Sequence Variants of a Nanobody against a GIY-YIG Nuclease Family Protein from Mesorhizobium

The surface covered by the binder is mostly helical. Two helical stretches of the target, a GIY-YIG nuclease family protein from an unclassified Mesorhizobium, lie beneath the nanobody, and a short loop follows the second. The structures and the binding outcomes below are all computed, the latter from a model's own appraisal of the interface; nothing has been measured, and whether any design binds is unknown.

Target sequence: MALSTEEITKVDRFIRTFDLGLIYIIASDAGGPVKIGKSSLLSGRLDSLQIGNPSELFVYAAFVFDRGKAHAVEQLLHRALGASWLRGEWYSLSASEAKSACRRIIRYGANGTSPGQNRKKATKPTRRKALLAAYRKQIEAMSRQMSPELSRLCPPDERGS
Starting nanobody sequence: QVQLQESGGGLVQPGGSLRLSCAASGSISSFLETGWYRQAPGKQRELVAAIFGGGNTYYADSVKGRFTISRDNAKNTVYLQMNSLKPEDTAVYYCTAFDAKRDYDYWGQGTQVTVSS

A model of the two together, with the target as the first chain:
């Protein structure tokens, strides 16, 4: 399920407010292929990509990170997904497959948390760190709604259409 | 569905070497990630090493330079070469494979590695 215009606007506001990095998944179809890249303005990136693409493009996921970490995460993603590489930053993955892959791979780079069973206990969080963690959960929840079956039938969010 | 079978564990002296193998019942080239976790008695399970579909690898800081993960796609097998073994490497080692299409982890039954001084 693609992000609605409202959800994209919310992501842009949060990454601007907290000076965050962003990894996106964009495609014309839930079955793929997908573009996986870095941006500081999700709506602007979507518009820019749309200019060169006759098919309507949609944002299927957004992952946010502390500033500076998005580049390292992007590099890790492109290396890890190399077997699915097509051209540029495009990959032969469905949107749901790409979301699952990104969620898995991101754990290796951005947050210092090992994938799997346990998170290491963090030091006492600052107010800013607690707000970022809560917001990150909200963005990830927006990205979790797709199932493999629904990824092939990815209508726009009914409220944002 | 996919079955993972570890082998190669055993008892070894400090400074010794072991090679773990993990045979998969399906094609390992279809997994985003294959790897090894370990769990020592009374401790939480931890990631040791992973290899991704693109061939890049990850190692826990505690094993960097001593352990090497590799795979043989033709044999559907993932390997963990463990050199310069230490008593703190004693654990049950589990092979894992992550299927991005299903968002699902497969796990083997585990193989015991014991490094005794």

Residues are numbered sequentially along each chain. The target's first stretch offers L76, R79, A80, G82 and A83, a largely small and nonpolar strip with one basic residue. The second offers E97, S100, A101, R104, I105 and Y108, and the loop spans G112 to P115. In the starting pose, binder residues E33 (CDR1) and D105 (CDR3) both form salt bridges with target R104. Binder residues L47, A50, F52 and Y58 gather around target Y108, while the CDR3 residues F98, A100, K101 and D103 line the stretch from E97 to R104. This design is the first incumbent.

1. Variant E33S behaves as a compromised binder in the prediction, and the incumbent stays. In the incumbent, E33 of CDR1 pairs its charge with target R104, hydrogen-bonds to Y108 and rests against that ring. The variant has no reliably modelled pose, so its new contacts cannot be described. A plausible reason for the decline is that serine, being neutral, cannot replace the salt bridge to R104.

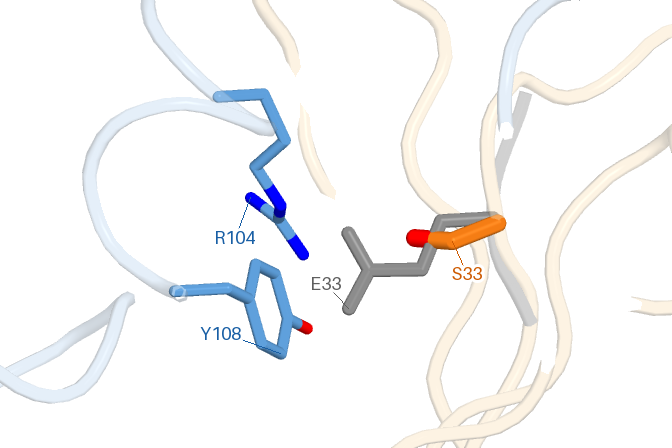
Close-up of the E33S swap near target residues R104 and Y108, with the old side chain in gray, the new one in orange and the target's residues in blue. The close-ups each come from a single predicted structure, whose polar contacts are dashed; the discussion ignores those that don't recur across predictions.

2. It would seem that F98W with D105T, both in CDR3, leaves predicted affinity for the target much lower, and neither swap is kept. F98 lies against target S100 and R104, and D105 forms a salt bridge with R104. No trustworthy pose exists for the variant, and the two swaps cannot be told apart. The loss of a negative charge opposite R104 may contribute, since threonine is uncharged.

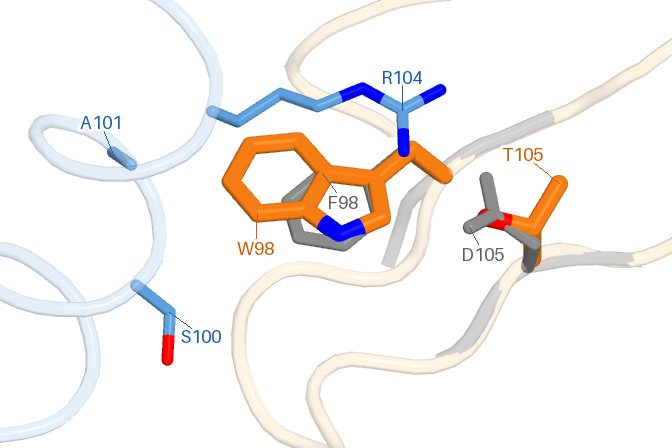
Close-up of the F98W and D105T swaps near target residues S100, A101 and R104.

3. Put simply, F52P with K101S is predicted to make this binder stick to the target far less tightly, so the incumbent remains. F52 of CDR2 sits against target A80 and Y108, and K101 of CDR3 lies along E97. The variant's pose is again too uncertain to read. Proline gives up an aromatic ring beside Y108, and serine gives up a positive charge beside E97; either loss could matter, and the pair does not say which.

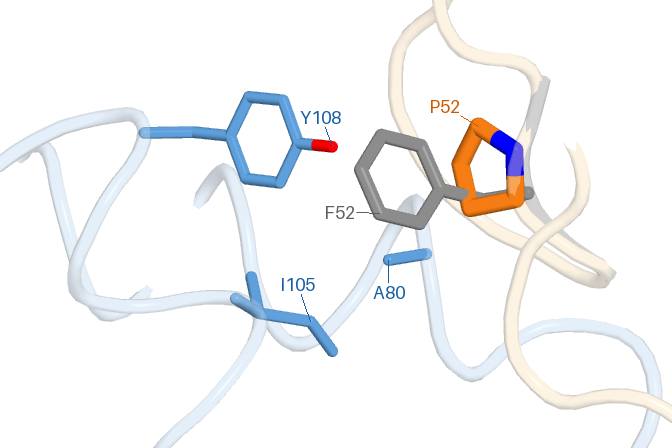
Close-up of the F52P swap near target residues A80, I105 and Y108.

4. Following N56F in CDR2 and K101R in CDR3, the target is predicted to be bound better than by the incumbent, and both swaps are carried forward. N56 touches only target R79, whereas F56 reaches L76, R79 and A80. R101 keeps the contact with E97 and adds a salt bridge to it. The pose shifts, losing the L32 contact with I105 and a backbone hydrogen bond between G54 and A80. The likely gain is a broader nonpolar contact at 56, a stronger charge pairing at 101, or both.

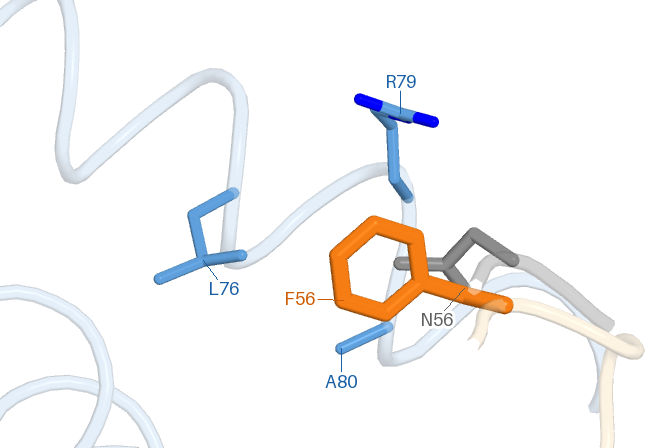
Close-up of the N56F swap near target residues L76, R79 and A80.

5. When D105E is introduced into the incumbent, predicted binding to the target improves, and E105 is carried forward. This CDR3 position faces target R104, and the salt bridge is present both before and after. The pose shifts slightly in its contacts, with L32 of CDR1 now also resting against R104. Glutamate carries the same charge on a longer side chain, which may suit the reach to this arginine better.

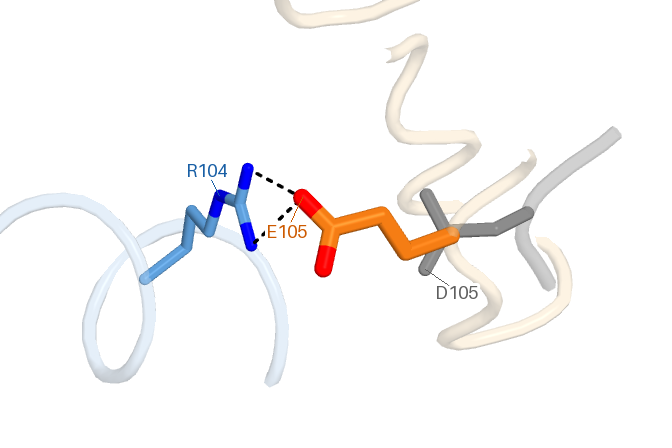
Close-up of the D105E swap near target residue R104.

6. For G54N with Y58I, both in CDR2, the model expects binding to rise, and the two become part of the incumbent. G54 makes only a marginal contact with target A83; N54 hydrogen-bonds to the backbone of R79 and lies against G82 and A83. Y58 hydrogen-bonds to the backbone of Y108 and contacts its side, while I58 keeps only the contact. The pose shifts too. The new polar and surface contacts at 54 may outweigh the bond lost at 58, but the swaps were not separated.

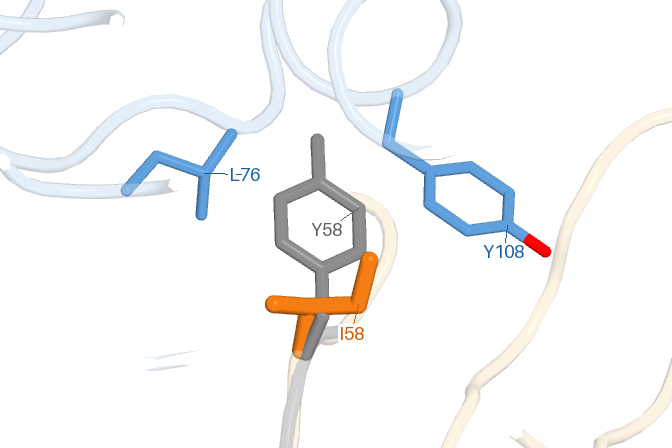
Close-up of the Y58I swap near target residues L76 and Y108.

7. Variant N54G with E105D behaves as a compromised binder by prediction, and the incumbent keeps N54 and E105. Glycine has no side chain to hydrogen-bond to the backbone of target R79, and its contact with A83 is slight. D105 retains the salt bridge with R104 but not the wider contact E105 makes there. Elsewhere, L32 loses R104 and I105, and A100 loses A101, although E33 gains contact with R104. Both swaps shorten a side chain that reaches the target, which fits the decline without dividing the blame.

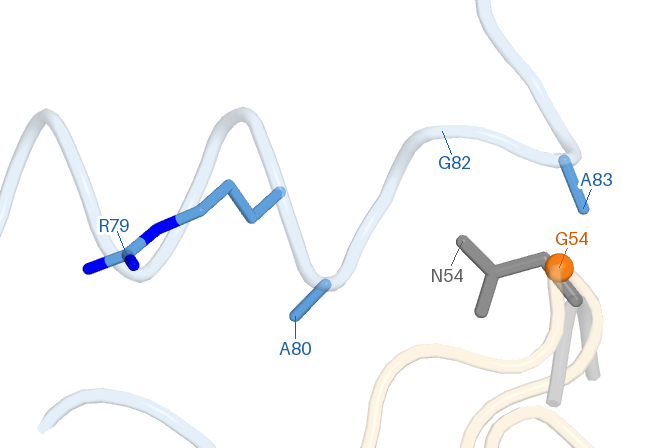
Close-up of the N54G swap near target residues R79, A80, G82 and A83.

8. It would seem that G53Q leaves predicted affinity for the target about where it was, and the incumbent is retained. G53, in CDR2, only grazes target A83, and Q53 rests against the same alanine more fully. No other contact changes. One small added contact, with no new hydrogen bond, is perhaps too little to register.

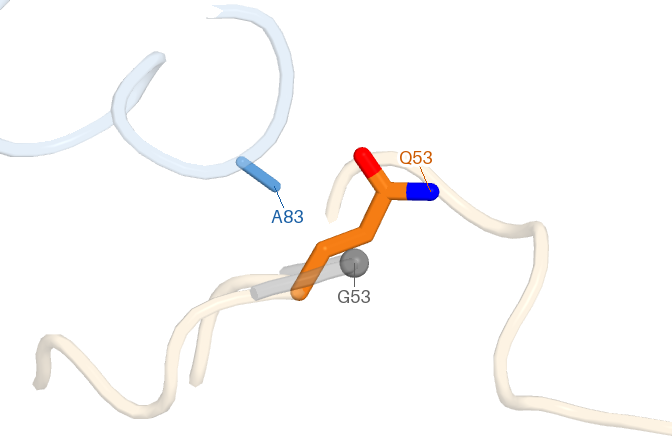
Close-up of the G53Q swap near target residue A83.

9. Put simply, L32T in CDR1 with G53S in CDR2 is predicted to make this binder stick to the target far less tightly, and neither is adopted. L32 lies against target A101, R104 and I105, while T32 retains only a faint touch on A101. Position 53 has the same marginal contact with A83 before and after. The pose shifts, and E33 gains contact with R104. The visible losses are at 32, where threonine is smaller and more polar than leucine, though the pairing prevents a firm assignment.

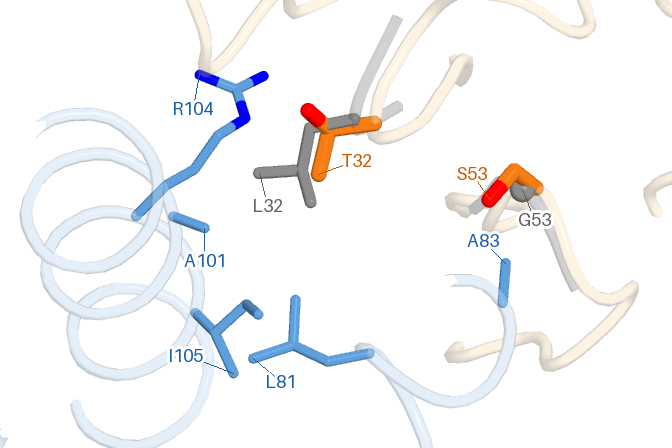
Close-up of the L32T and G53S swaps near target residues L81, A83, A101, R104 and I105.

10. Following F56E, the target is predicted to be bound much worse than by the incumbent, so F56 stays. This CDR2 residue spreads over target L76, R79 and A80. E56 forms a salt bridge with R79 but leaves L76 and A80, and the pose shifts. It appears that a charged side chain suits the nonpolar part of this patch poorly, even with a basic partner nearby.

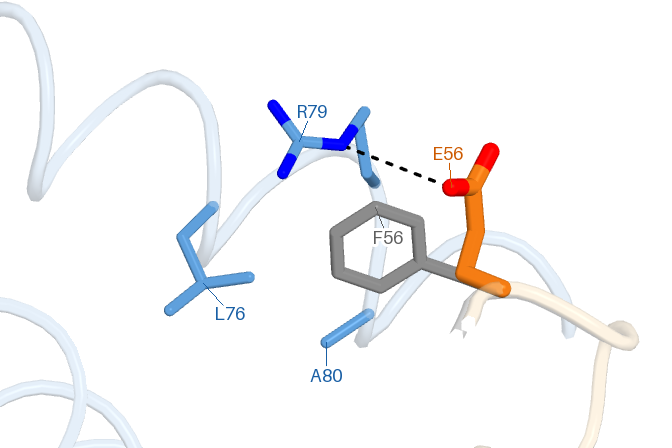
Close-up of the F56E swap near target residues L76, R79 and A80.

11. When E33S, the swap of the first variant, is introduced into the present incumbent, predicted binding to the target improves, and S33 is carried forward. S33 keeps the hydrogen bond to target Y108 but gives up the salt bridge to R104. The pose shifts: framework residue D61 now meets T113 and hydrogen-bonds to the backbone of S114, while D103 loses its salt bridge with R103 and E105 some of its contact with R104. The new loop contacts may compensate, but the contacts do not fully explain why the same swap fares differently in the two backgrounds.

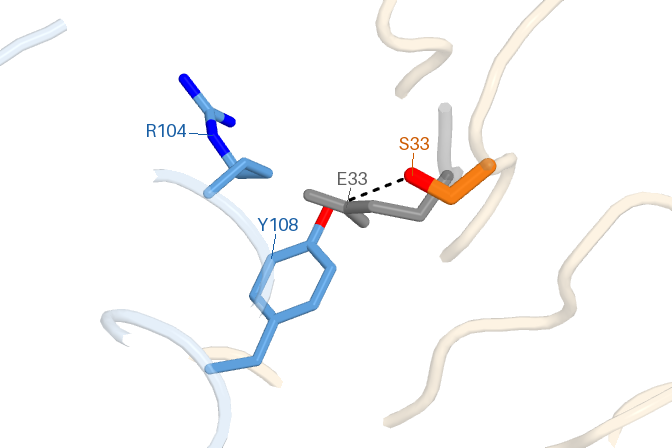
Close-up of the E33S swap in the later background, near target residues R104 and Y108.

12. For A100L, the model expects binding to fall, and A100 remains. In CDR3, A100 forms a backbone hydrogen bond to target S100 and touches A101. L100 contacts E97, S100 and A101, yet that hydrogen bond disappears, along with the contacts of R101 with E97 and D103 with S100, and the hydrogen bond of D61 to S114. The bulkier side chain probably disturbs its neighbours more than its own contacts repay.

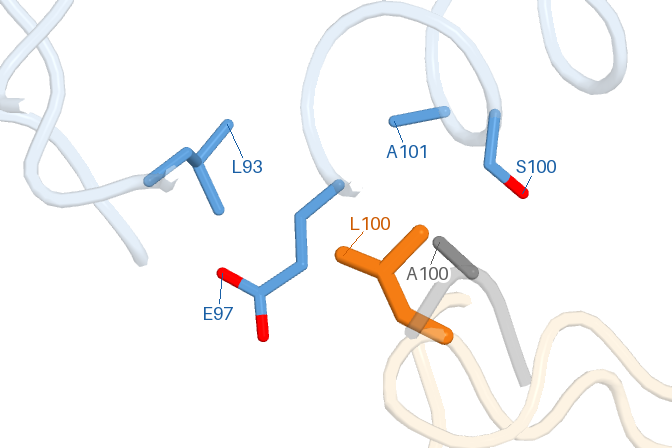
Close-up of the A100L swap near target residues L93, E97, S100 and A101.

13. Variant F52I behaves as a compromised binder in the prediction, and F52 is kept. Both side chains at this CDR2 position meet target A80, I105 and Y108. However, N54 loses its hydrogen bond to the backbone of R79 and its contact with G82, and D61 loses its hydrogen bond to S114, while S33 gains contact with Y108 and D103 a salt bridge with R103. Isoleucine is nonpolar but not aromatic, so a ring may be the better partner for Y108 here.

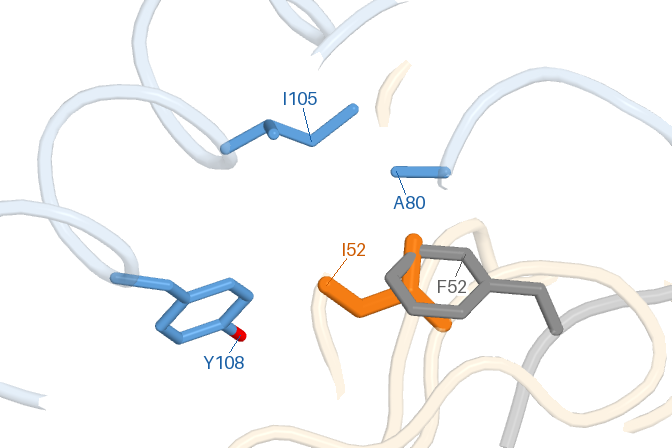
Close-up of the F52I swap near target residues A80, I105 and Y108.

14. It would seem that S33R leaves predicted affinity for the target much lower, and S33 remains. In the incumbent, this CDR1 serine hydrogen-bonds to target Y108. The variant's pose is not dependable enough to describe. Arginine is large and positively charged, and repulsion from nearby R104 is a reasonable suspicion.

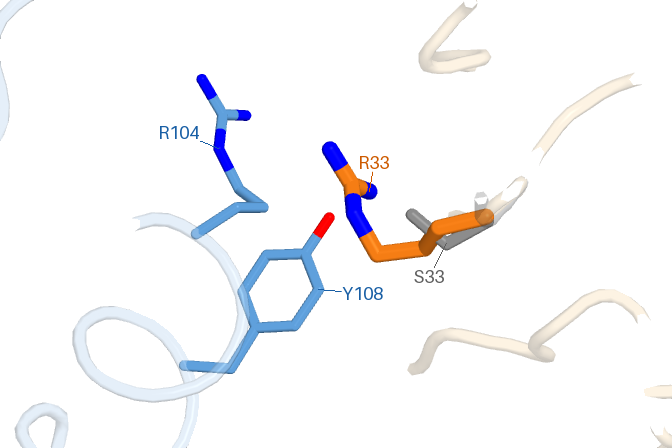
Close-up of the S33R swap near target residues R104 and Y108.

15. Put simply, E105W is predicted to make this binder stick to the target far less tightly, and the incumbent stands. E105 of CDR3 holds target R104 through a salt bridge; W105 lies against R104 and Y108 instead. Binder residues S33 and Y37 gain contact with Y108, and D103 regains its salt bridge with R103, but D61 loses T113 and S114. Added aromatic surface seems not to replace the negative charge opposite R104.

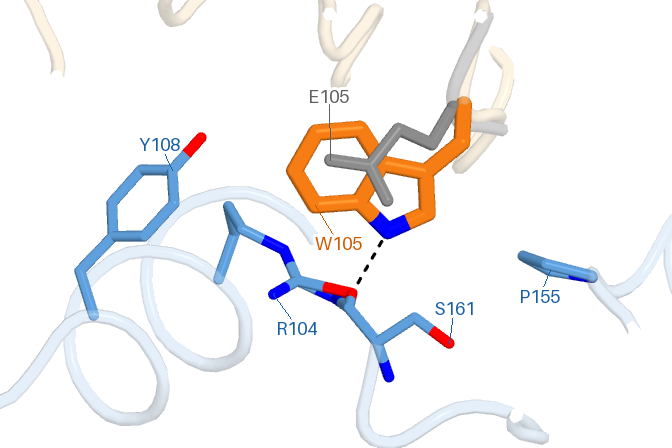
Close-up of the E105W swap near target residues R104, Y108, P155 and S161.

The overall best design is therefore the one reached with E33S in the eleventh variant. It carries E33S, G54N, N56F, Y58I, K101R and D105E, and is predicted to bind far better than the starting nanobody.

Final nanobody sequence: QVQLQESGGGLVQPGGSLRLSCAASGSISSFLSTGWYRQAPGKQRELVAAIFGNGFTIYADSVKGRFTISRDNAKNTVYLQMNSLKPEDTAVYYCTAFDARRDYEYWGQGTQVTVSS

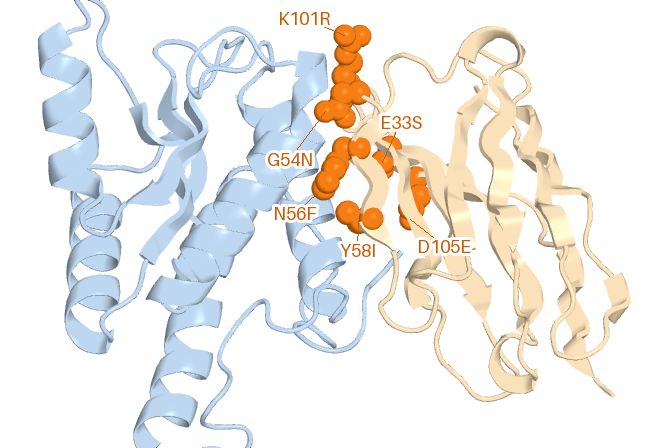
The whole final complex, with the target in pale blue, the binder in pale orange and the side chains that differ from the start shown as orange spheres.

Taken together, the predictions favor a binder that matches two different kinds of surface. Opposite target R104, position 105 needs a negative charge, with glutamate preferred to aspartate; threonine, in a paired variant, and tryptophan both fare badly. Over L76, R79 and A80, position 56 favors a broad aromatic side chain, and a charge there is best avoided. Position 52 favors phenylalanine beside A80 and Y108, and position 100 favors a small alanine near S100.

Other preferences are less certain. Leucine at 32 appears to suit A101, R104 and I105, asparagine at 54 the backbone of R79, and arginine at 101 the acidic E97, but each was tested only alongside another swap. Position 33 depends on its background: glutamate is favored at the start, serine later, and arginine is disfavored in the later design. Position 53 tolerates glutamine without benefit. On these predictions, the target wants acidic side chains facing R104, nonpolar ones over its small and aliphatic helical patches, and no added bulk where CDR3 lies close to S100.